The target is a porin from Mycobacterium: MKMIGRAAIWAAAVTVGLAATSGVRASAEDYLYVHTESARTRCSIGTHDVLCVSQTLELPVGFGNNAAEVDDTGKLQYLGVGMVGDPDRDIVLHYGQTYHLQGWTVLPTDHGTRFTNDRTGHGMFVSVHGIYSF

The starting binder is a nanobody, numbered sequentially along its chain: QVQLQESGGGLVQAGGSLRLSCAGSGRTLSDYAMAWFRQAPGKEREFVSSITSGGYRAVYRDSVKGRFTIARDNAANAVYLQMNSLKPEDTAVYYCAAIDNEEKEVYWGQGTQVTVSS

The predicted pose of the binder on its target:
């Protein structure tokens, strides 16, 4: 996996969607890495999507850790990933506090974490019991 | 059902490059996460790389990071694997896969042989 550098909370990540160029897309976005106080939910936040490790998904043989991605249109997708984030460098999300990260409003609670895209209102809710998009 | 056809395999010397293509038909690939797997003789099929349906995230096996790049072109209904700095250990049949999370199914292509010689 491309190693995604830290983006300062103040600094705007420079990332554009590639759909209008040649029609070919490869990931080149800077991401912020977060985890909840328990570290049971670990996520990577980009300007166009959020990816969280999910222990509730079963994927075909041969994948690593299972993860869910929601994009800024609310499309939920699952894939296998390796490590998400760096425990020594992640932003720790404290329950009950609202965060504004990469254009997403993030509300962690002890029942789950809600990611809402500030431009579109779409997002996902991530918990140990399941994941849904809205 | 989506149908997948790989191409671009062949024989290459170590340090060389190949570009694999996976063409989809029957369904648009934009509905699926797409992946490449490979299988060497006498070994289990192993994950190589994947990309989400929108193309925002790509995942790589550690041994290919920095050498391989997955990309998708949803308008062309295709997925690619650019393979640089090839090693003899990369010799395998490479398979394209479409992952249907809703039906919990994987649709496989026929495979394309990649052979890296010393």
């Amino acid at each position: 996996m491309k190693m995604i550098g830290r983006a300062a909370i103040w600094a705007a990540a420079v990332t554009v969607g590639l759909a209008a160029t040649s029609g070919v897309r490869a990931s080149a976005e800077d991401y912020l890495y977060v985890h909840t106080e328990s570290a049971r939910t670990r996520c990577s936040i980009g300007t166009h999507d959020v990816l969280c490790v999910s222990q509730t998904l079963e994927l075909p043989v041969g994948f690593g850790n299972n993860a869910a991605e929601v994009d800024d249109t609310g499309k939920l997708q699952y894939l296998g990933v390796g490590m998400v984030g760096d425990p020594d460098r992640d932003i720790v999300l404290h329950y009950g506090q609202t965060y504004h990260l990469q254009g997403w409003t993030v509300l962690p609670t002890d029942h789950g974490t809600r990611f809402t895209n500030d431009r579109t209102g779409h997002g996902m809710f991530v918990s140990v019991h399941g994941i849904y998009s809205f | 059902q989506v149908q997948l056809q790989e191409s671009g395999g062949g024989l290459v010397q170590a340090g060389g490059s190949l570009r694999l293509s996976c063409a989809g038909s029957g369904r648009t690939l934009s509905d699926y996460a797409m992946a490449w797997f490979r299988q060497a003789p006498g070994k289990e099929r192993e994950f190589v790389s994947s990309i989400t349906s929108g193309g925002y995230r790509a995942v790589y096996r550690d041994s290919v990071k920095g050498r391989f790049t997955i990309a998708r072109d949803n308008a062309a209904n295709a997925v690619y694997l650019q393979m640089n700095s090839l090693k003899p250990e990369d010799t395998a049949v490479y398979y394209c896969a479409a992952i249907d999370n809703e039906e919990k199914e994987v649709y496989w292509g026929q495979g394309t042989q990649v052979t890296v010689s010393s």

All structures here are computed, so every effect on binding is a prediction, not a measurement.

The first variant changes the binder's Val59 to Ile in CDR2, and predicted affinity is about the same. Valine rests against the target's Val81; isoleucine keeps that contact and also reaches Leu51. The extra nonpolar contact brings no clear benefit, and the starting design remains the incumbent.

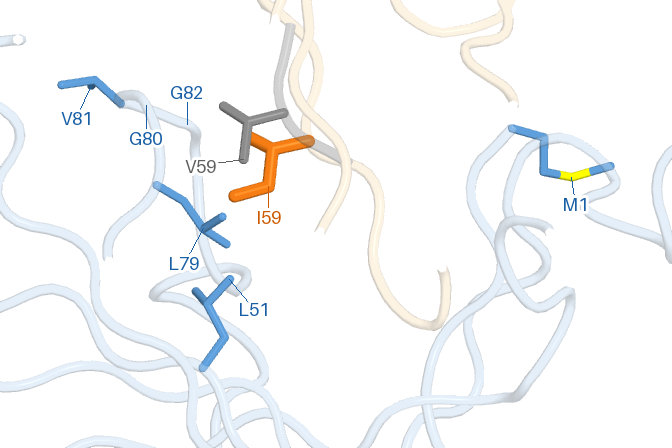
Val59 to Ile, with the old side chain gray, the new one orange, and target residues including Leu51 and Val81 blue. Throughout, dashed lines are the polar contacts of just the one model drawn; the text counts only contacts that most of the models share.

Changing Tyr56 to His in CDR2 is predicted to stabilize the complex. Tyrosine lies against the target's Arg25, His48, Asp49 and Asp71, with backbone hydrogen bonds to Ser27 and Tyr31. Histidine instead hydrogen-bonds to Asp49 and Glu69, and a compact polar ring may suit these acidic groups better. The binder also shifts, bringing its Phe47 and Ser50 into contact with the target's Gly80. This variant becomes the incumbent.

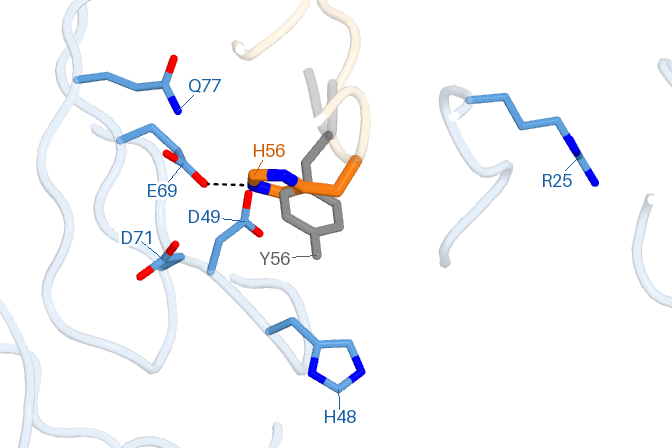
Tyr56 to His near the target's Arg25, Asp49 and Glu69.

With Ser50 to Pro and Thr52 to Val together in CDR2, predicted affinity is far lower. Ser50 hydrogen-bonds to the backbone of the target's Gly80, while Thr52 lies against its Glu69, Gln77 and Leu79. The variant yields no reliable binding arrangement. Both hydroxyls are removed and proline constrains the backbone, but the two changes cannot be judged separately.

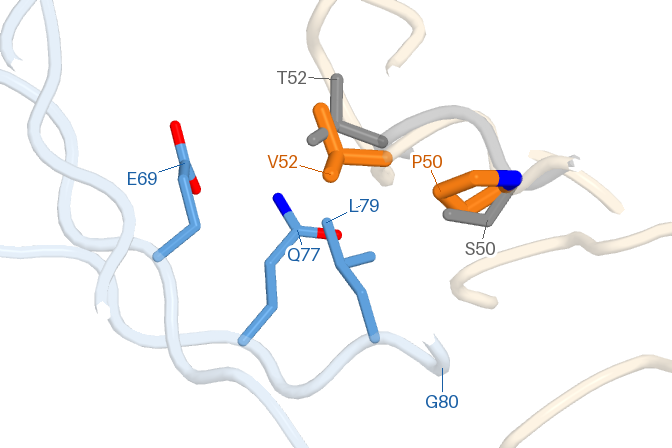
Ser50 to Pro and Thr52 to Val, overlaid on the earlier pose beside the target's Glu69, Gln77, Leu79 and Gly80.

The CDR2 variant combining Ile51 to Leu and Gly54 to Phe is inferior by the score. Position 51 has little contact in either form, whereas the new phenyl ring meets the target's Glu69, Asp71, Lys75 and Gln77. These polar neighbors may suit it poorly. The binder also moves, losing hydrogen bonds from its Ser50 and His56, although its Arg57 gains a salt bridge.

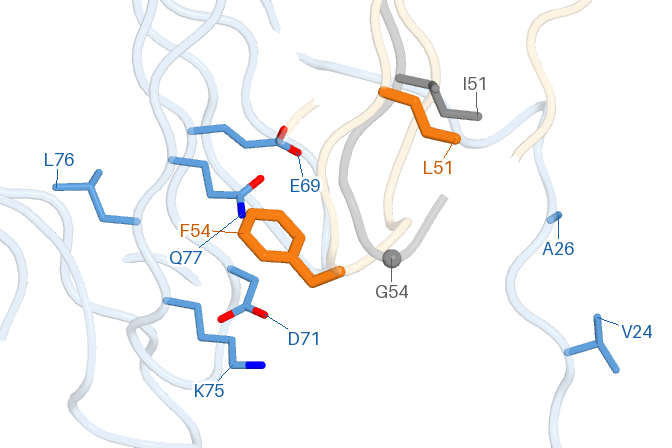
Ile51 to Leu and Gly54 to Phe, with the target's Glu69, Asp71, Lys75 and Gln77.

For Glu103 to Asp in CDR3, the predicted effect is neutral. Neither side chain makes lasting contact with the target, and the charge is conserved. The incumbent stands.

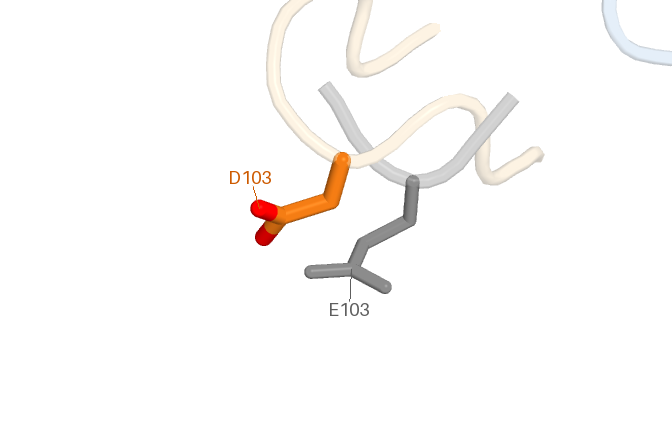
Glu103 to Asp, with no target residue near enough to show.

Changing Arg57 to Gln in CDR2 is predicted to destabilize the complex. Arginine lies against the target's Tyr31 and Leu51, hydrogen-bonds to Tyr31 and Ser44, and forms a salt bridge with Asp49. Glutamine keeps much of this in a shifted pose, but offers Asp49 a neutral hydrogen bond. The comparison suggests that the positive charge matters.

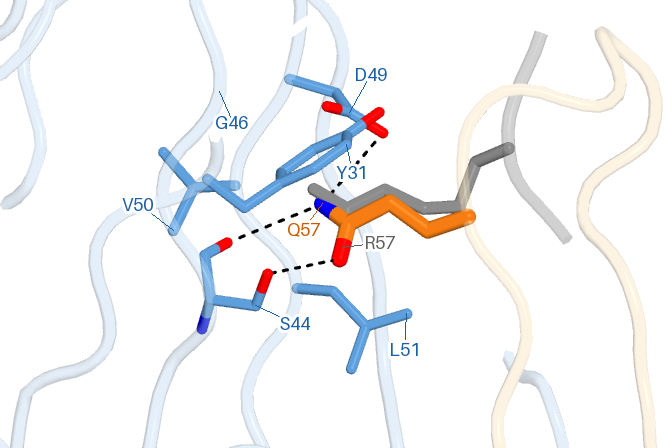
Arg57 to Gln among the target's Tyr31, Ser44, Asp49 and Leu51.

Pairing Ala33 to Ser in CDR1 with Ile99 to Leu in CDR3 gives higher predicted affinity. Alanine only grazes the target, whereas serine hydrogen-bonds to the backbone of its Tyr78 and rests on Leu79. Leucine trades isoleucine's contact with the target's Val61 for the rings of Phe63 and Tyr78, and the binder's Ala97 settles against Phe63 as the pose adjusts. Either change could contribute, and both pass into the new incumbent.

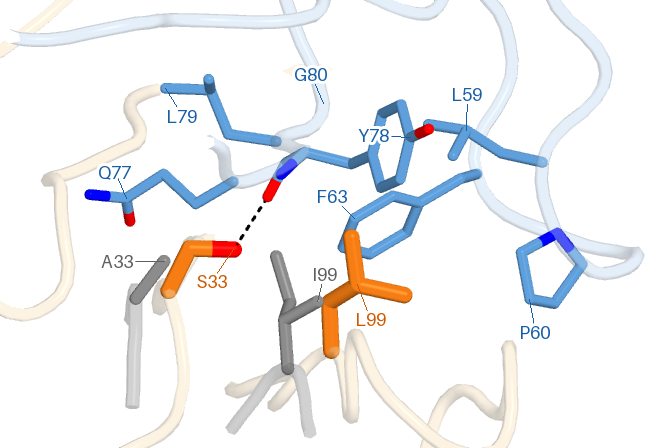
Ala33 to Ser and Ile99 to Leu, with the target's Phe63, Tyr78 and Leu79.

Lys104 to Tyr in CDR3 leaves predicted affinity essentially unchanged. The ring retains lysine's contact with the target's Pro60 and adds one with Tyr78, without evident advantage. Lysine stays.

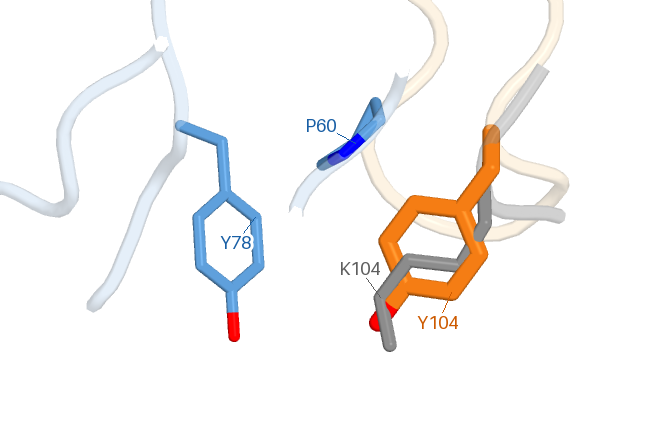
Lys104 to Tyr beside the target's Pro60 and Tyr78.

Ser53 to Asn in CDR2 has a strongly negative predicted effect. Serine hydrogen-bonds to the target's Gln77 through both backbone and side chain, while asparagine keeps just the backbone bond. Its larger amide probably cannot reproduce the hydroxyl's geometry. The pose shifts, and the binder's Ala97 and Lys104 also lose contacts.

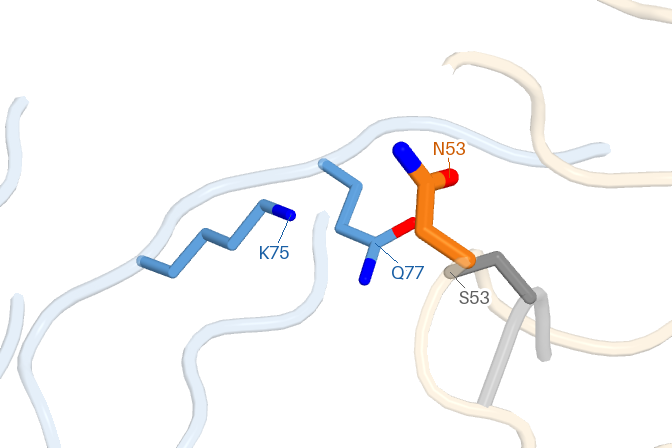
Ser53 to Asn beside the target's Lys75 and Gln77.

A variant with Ser50 to Asn is far inferior by the score. Asparagine leans on the target's Leu79 in place of bonding to the Gly80 backbone, and the displaced binder loses the link from its His56 to the target's Glu69. The site seems to need a short polar group.

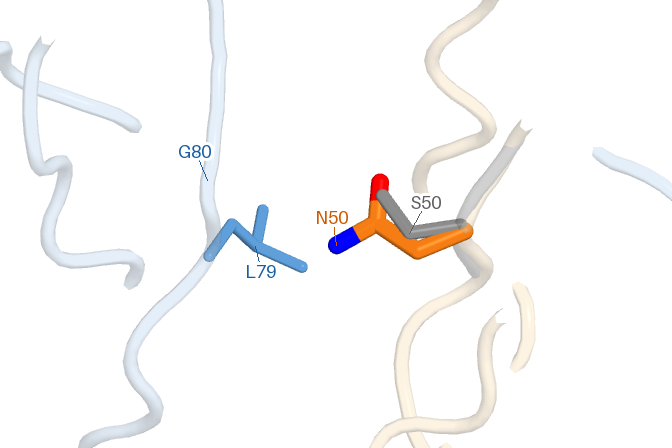
Ser50 to Asn near the target's Leu79 and Gly80, with the old binder overlaid on the new pose.

Changing Thr52 to Ser makes predicted affinity much lower. Threonine fits against the target's Glu69 and Gln77, which serine merely brushes, and the binder shifts so that its His56 parts from Glu69. Since the hydroxyl remains, the missing methyl group is the likely cause, perhaps because it fills space that steadies the loop.

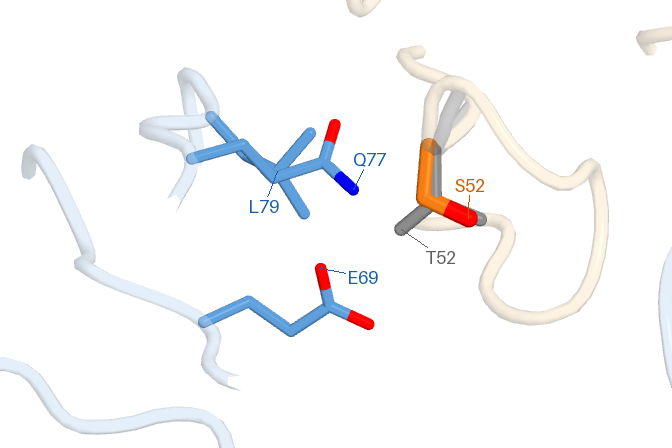
Thr52 to Ser near the target's Glu69, Gln77 and Leu79, with the old binder overlaid on the new pose.

Asn101 to Arg in CDR3 is predicted to destabilize the complex greatly. Asparagine sits against the target's Gln77 and Tyr78 and hydrogen-bonds to the Tyr78 backbone. Arginine gives up all of this for contact with Leu76, apparently too long to use the same site.

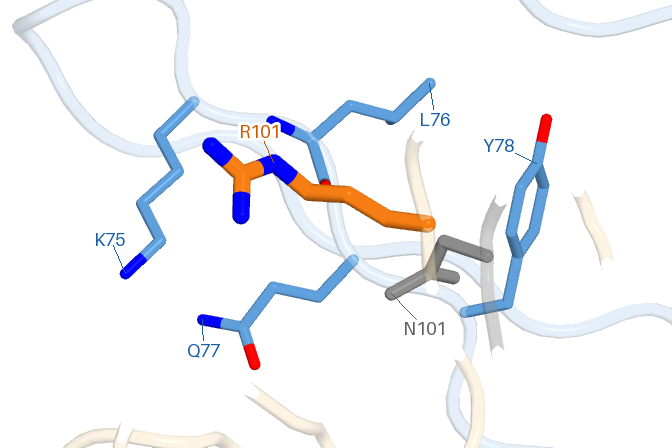
Asn101 to Arg along the target's Lys75 through Tyr78.

With Asn101 to Gln, the variant is superior by the score and becomes the incumbent. Glutamine preserves the contacts with the target's Gln77 and Tyr78, including the backbone hydrogen bond. The contacts therefore do not explain the gain, though an extra methylene might let the amide sit more comfortably.

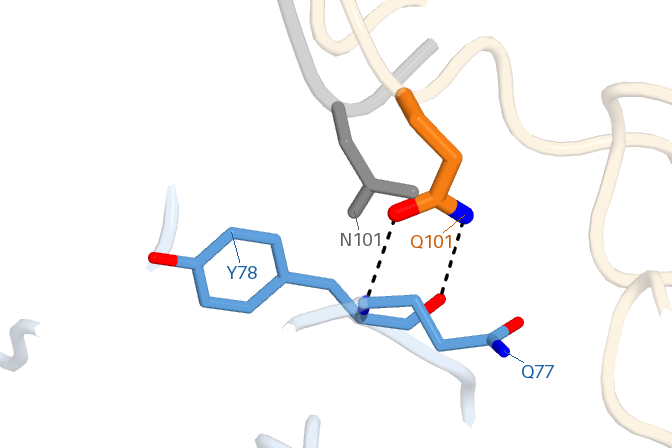
Asn101 to Gln beside the target's Gln77 and Tyr78.

Reverting Ser33 to Ala gives far lower predicted affinity. Without the hydroxyl, the bond to the target's Tyr78 backbone disappears, contact with Leu79 fades and the pose moves. Because the binder's Leu99 is retained, this variant shows that the serine matters in its own right.

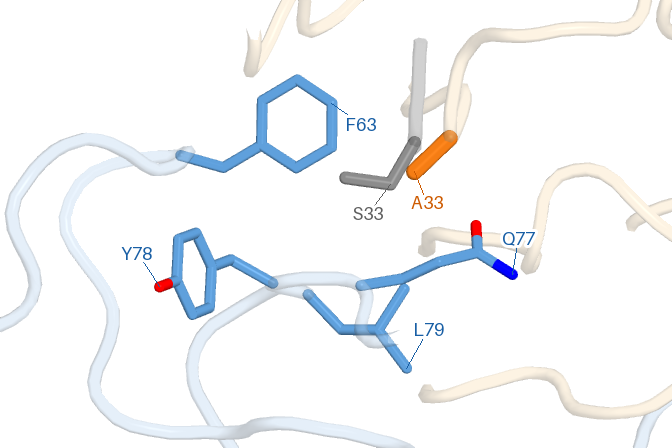
Ser33 to Ala, with the target's Phe63, Gln77, Tyr78 and Leu79.

For Arg57 to His combined with Lys104 to Ser, the predicted effect is strongly negative. No dependable pose emerges. Histidine is shorter than arginine and mostly uncharged, so it is unlikely to keep the salt bridge to the target's Asp49. Serine has less reach than lysine toward the target's Pro60 and Tyr78, and either change may be responsible.

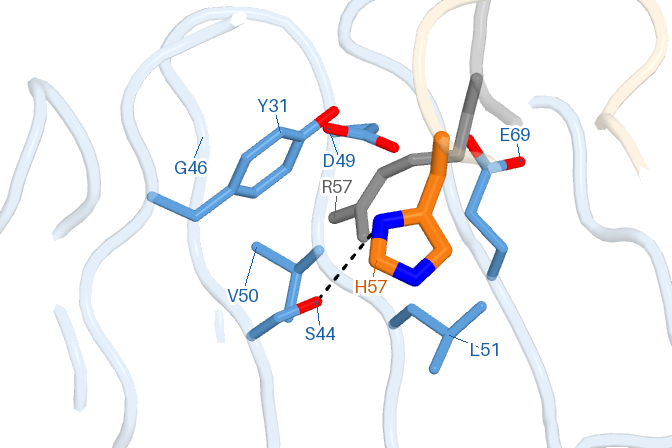
Arg57 to His among the target's Tyr31, Ser44, Asp49 and Leu51.

Ser33 to Gly is far inferior by the score. Glycine loses the hydrogen bond to the target's Tyr78 and the contact with Leu79, leaving only a glancing touch on Phe63 as the binder shifts. Added flexibility may contribute, but the feature it shares with alanine is the missing hydroxyl.

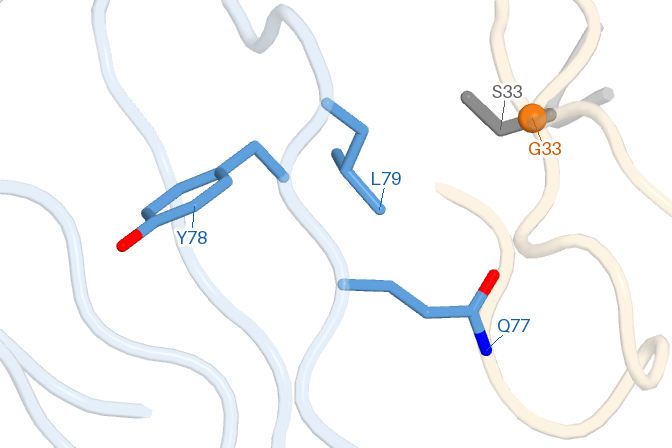
Ser33 to Gly beside the target's Gln77, Tyr78 and Leu79.

After the change of Arg57 to Phe, predicted affinity is much lower. The binder can no longer be placed with confidence. A phenyl ring could in principle rest on the target's Tyr31 and Leu51, but it cannot replace arginine's bonds to Ser44 and Asp49. Nonpolar contact alone appears insufficient here.

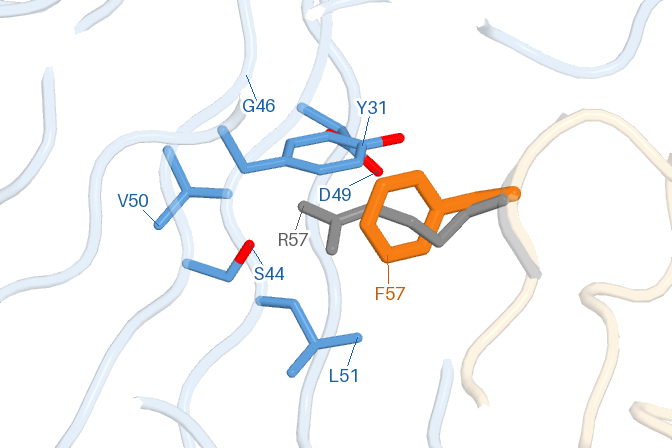
Arg57 to Phe, overlaid on the earlier pose among the target's Tyr31, Ser44, Asp49 and Leu51.

Changing Ala35 to Leu in CDR1 is predicted to destabilize the complex severely. Alanine already touches the target's Phe63, and leucine adds Gly80. However, the binder shifts, its Ser33 leaving the target's Leu79 and its Ala97 leaving Phe63. The extra bulk probably pushes neighboring contacts apart.

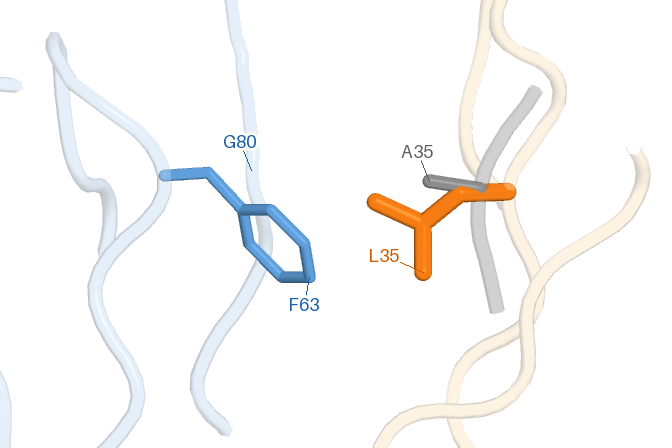
Ala35 to Leu beside the target's Phe63 and Gly80.

The best design carries Ala33 to Ser, Tyr56 to His, Ile99 to Leu and Asn101 to Gln. Its predicted affinity is far higher than that of the starting binder, and its interface is modeled with confidence.

Its sequence is: QVQLQESGGGLVQAGGSLRLSCAGSGRTLSDYSMAWFRQAPGKEREFVSSITSGGHRAVYRDSVKGRFTIARDNAANAVYLQMNSLKPEDTAVYYCAALDQEEKEVYWGQGTQVTVSS

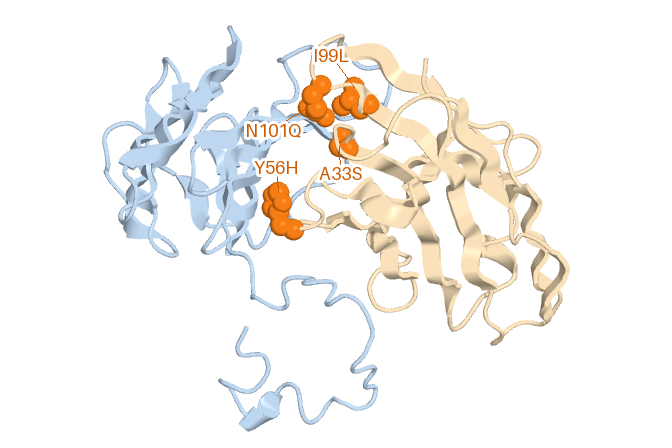
The whole final complex, with the target pale blue, the binder pale orange, and side chains that differ from the start as orange spheres.

The predictions favor a binder that meets the target's strand from Gln77 to Gly80 with polar side chains of closely matched size. Serines at binder positions 33, 50 and 53 hydrogen-bond to the Tyr78 backbone, the Gly80 backbone and Gln77, respectively. An amide at binder position 101, preferably glutamine, also bonds to the Tyr78 backbone, and position 52 does much better with threonine than with serine.

At the target's acidic Asp49 and Glu69, the predictions favor arginine at binder position 57 for its salt bridge and histidine at 56 for hydrogen bonding. The target's Phe63 is met by a nonpolar cluster of the binder's Ala35, Phe37, Ala97, Leu99, Val106 and Trp108, while the binder's Phe47 and Val59 cover the target's Val81, though most of these positions are not tested individually.

The changes to avoid are removing the hydroxyl at binder position 33 or the charge at 57, enlarging the serines at 50 and 53, placing arginine at 101, and adding bulk at 35 or possibly 54. Positions 59, 103 and 104 tolerate the single changes tried without gain. Against this target, well-placed hydrogen bonds and a close fit are predicted to count for more than added contact alone.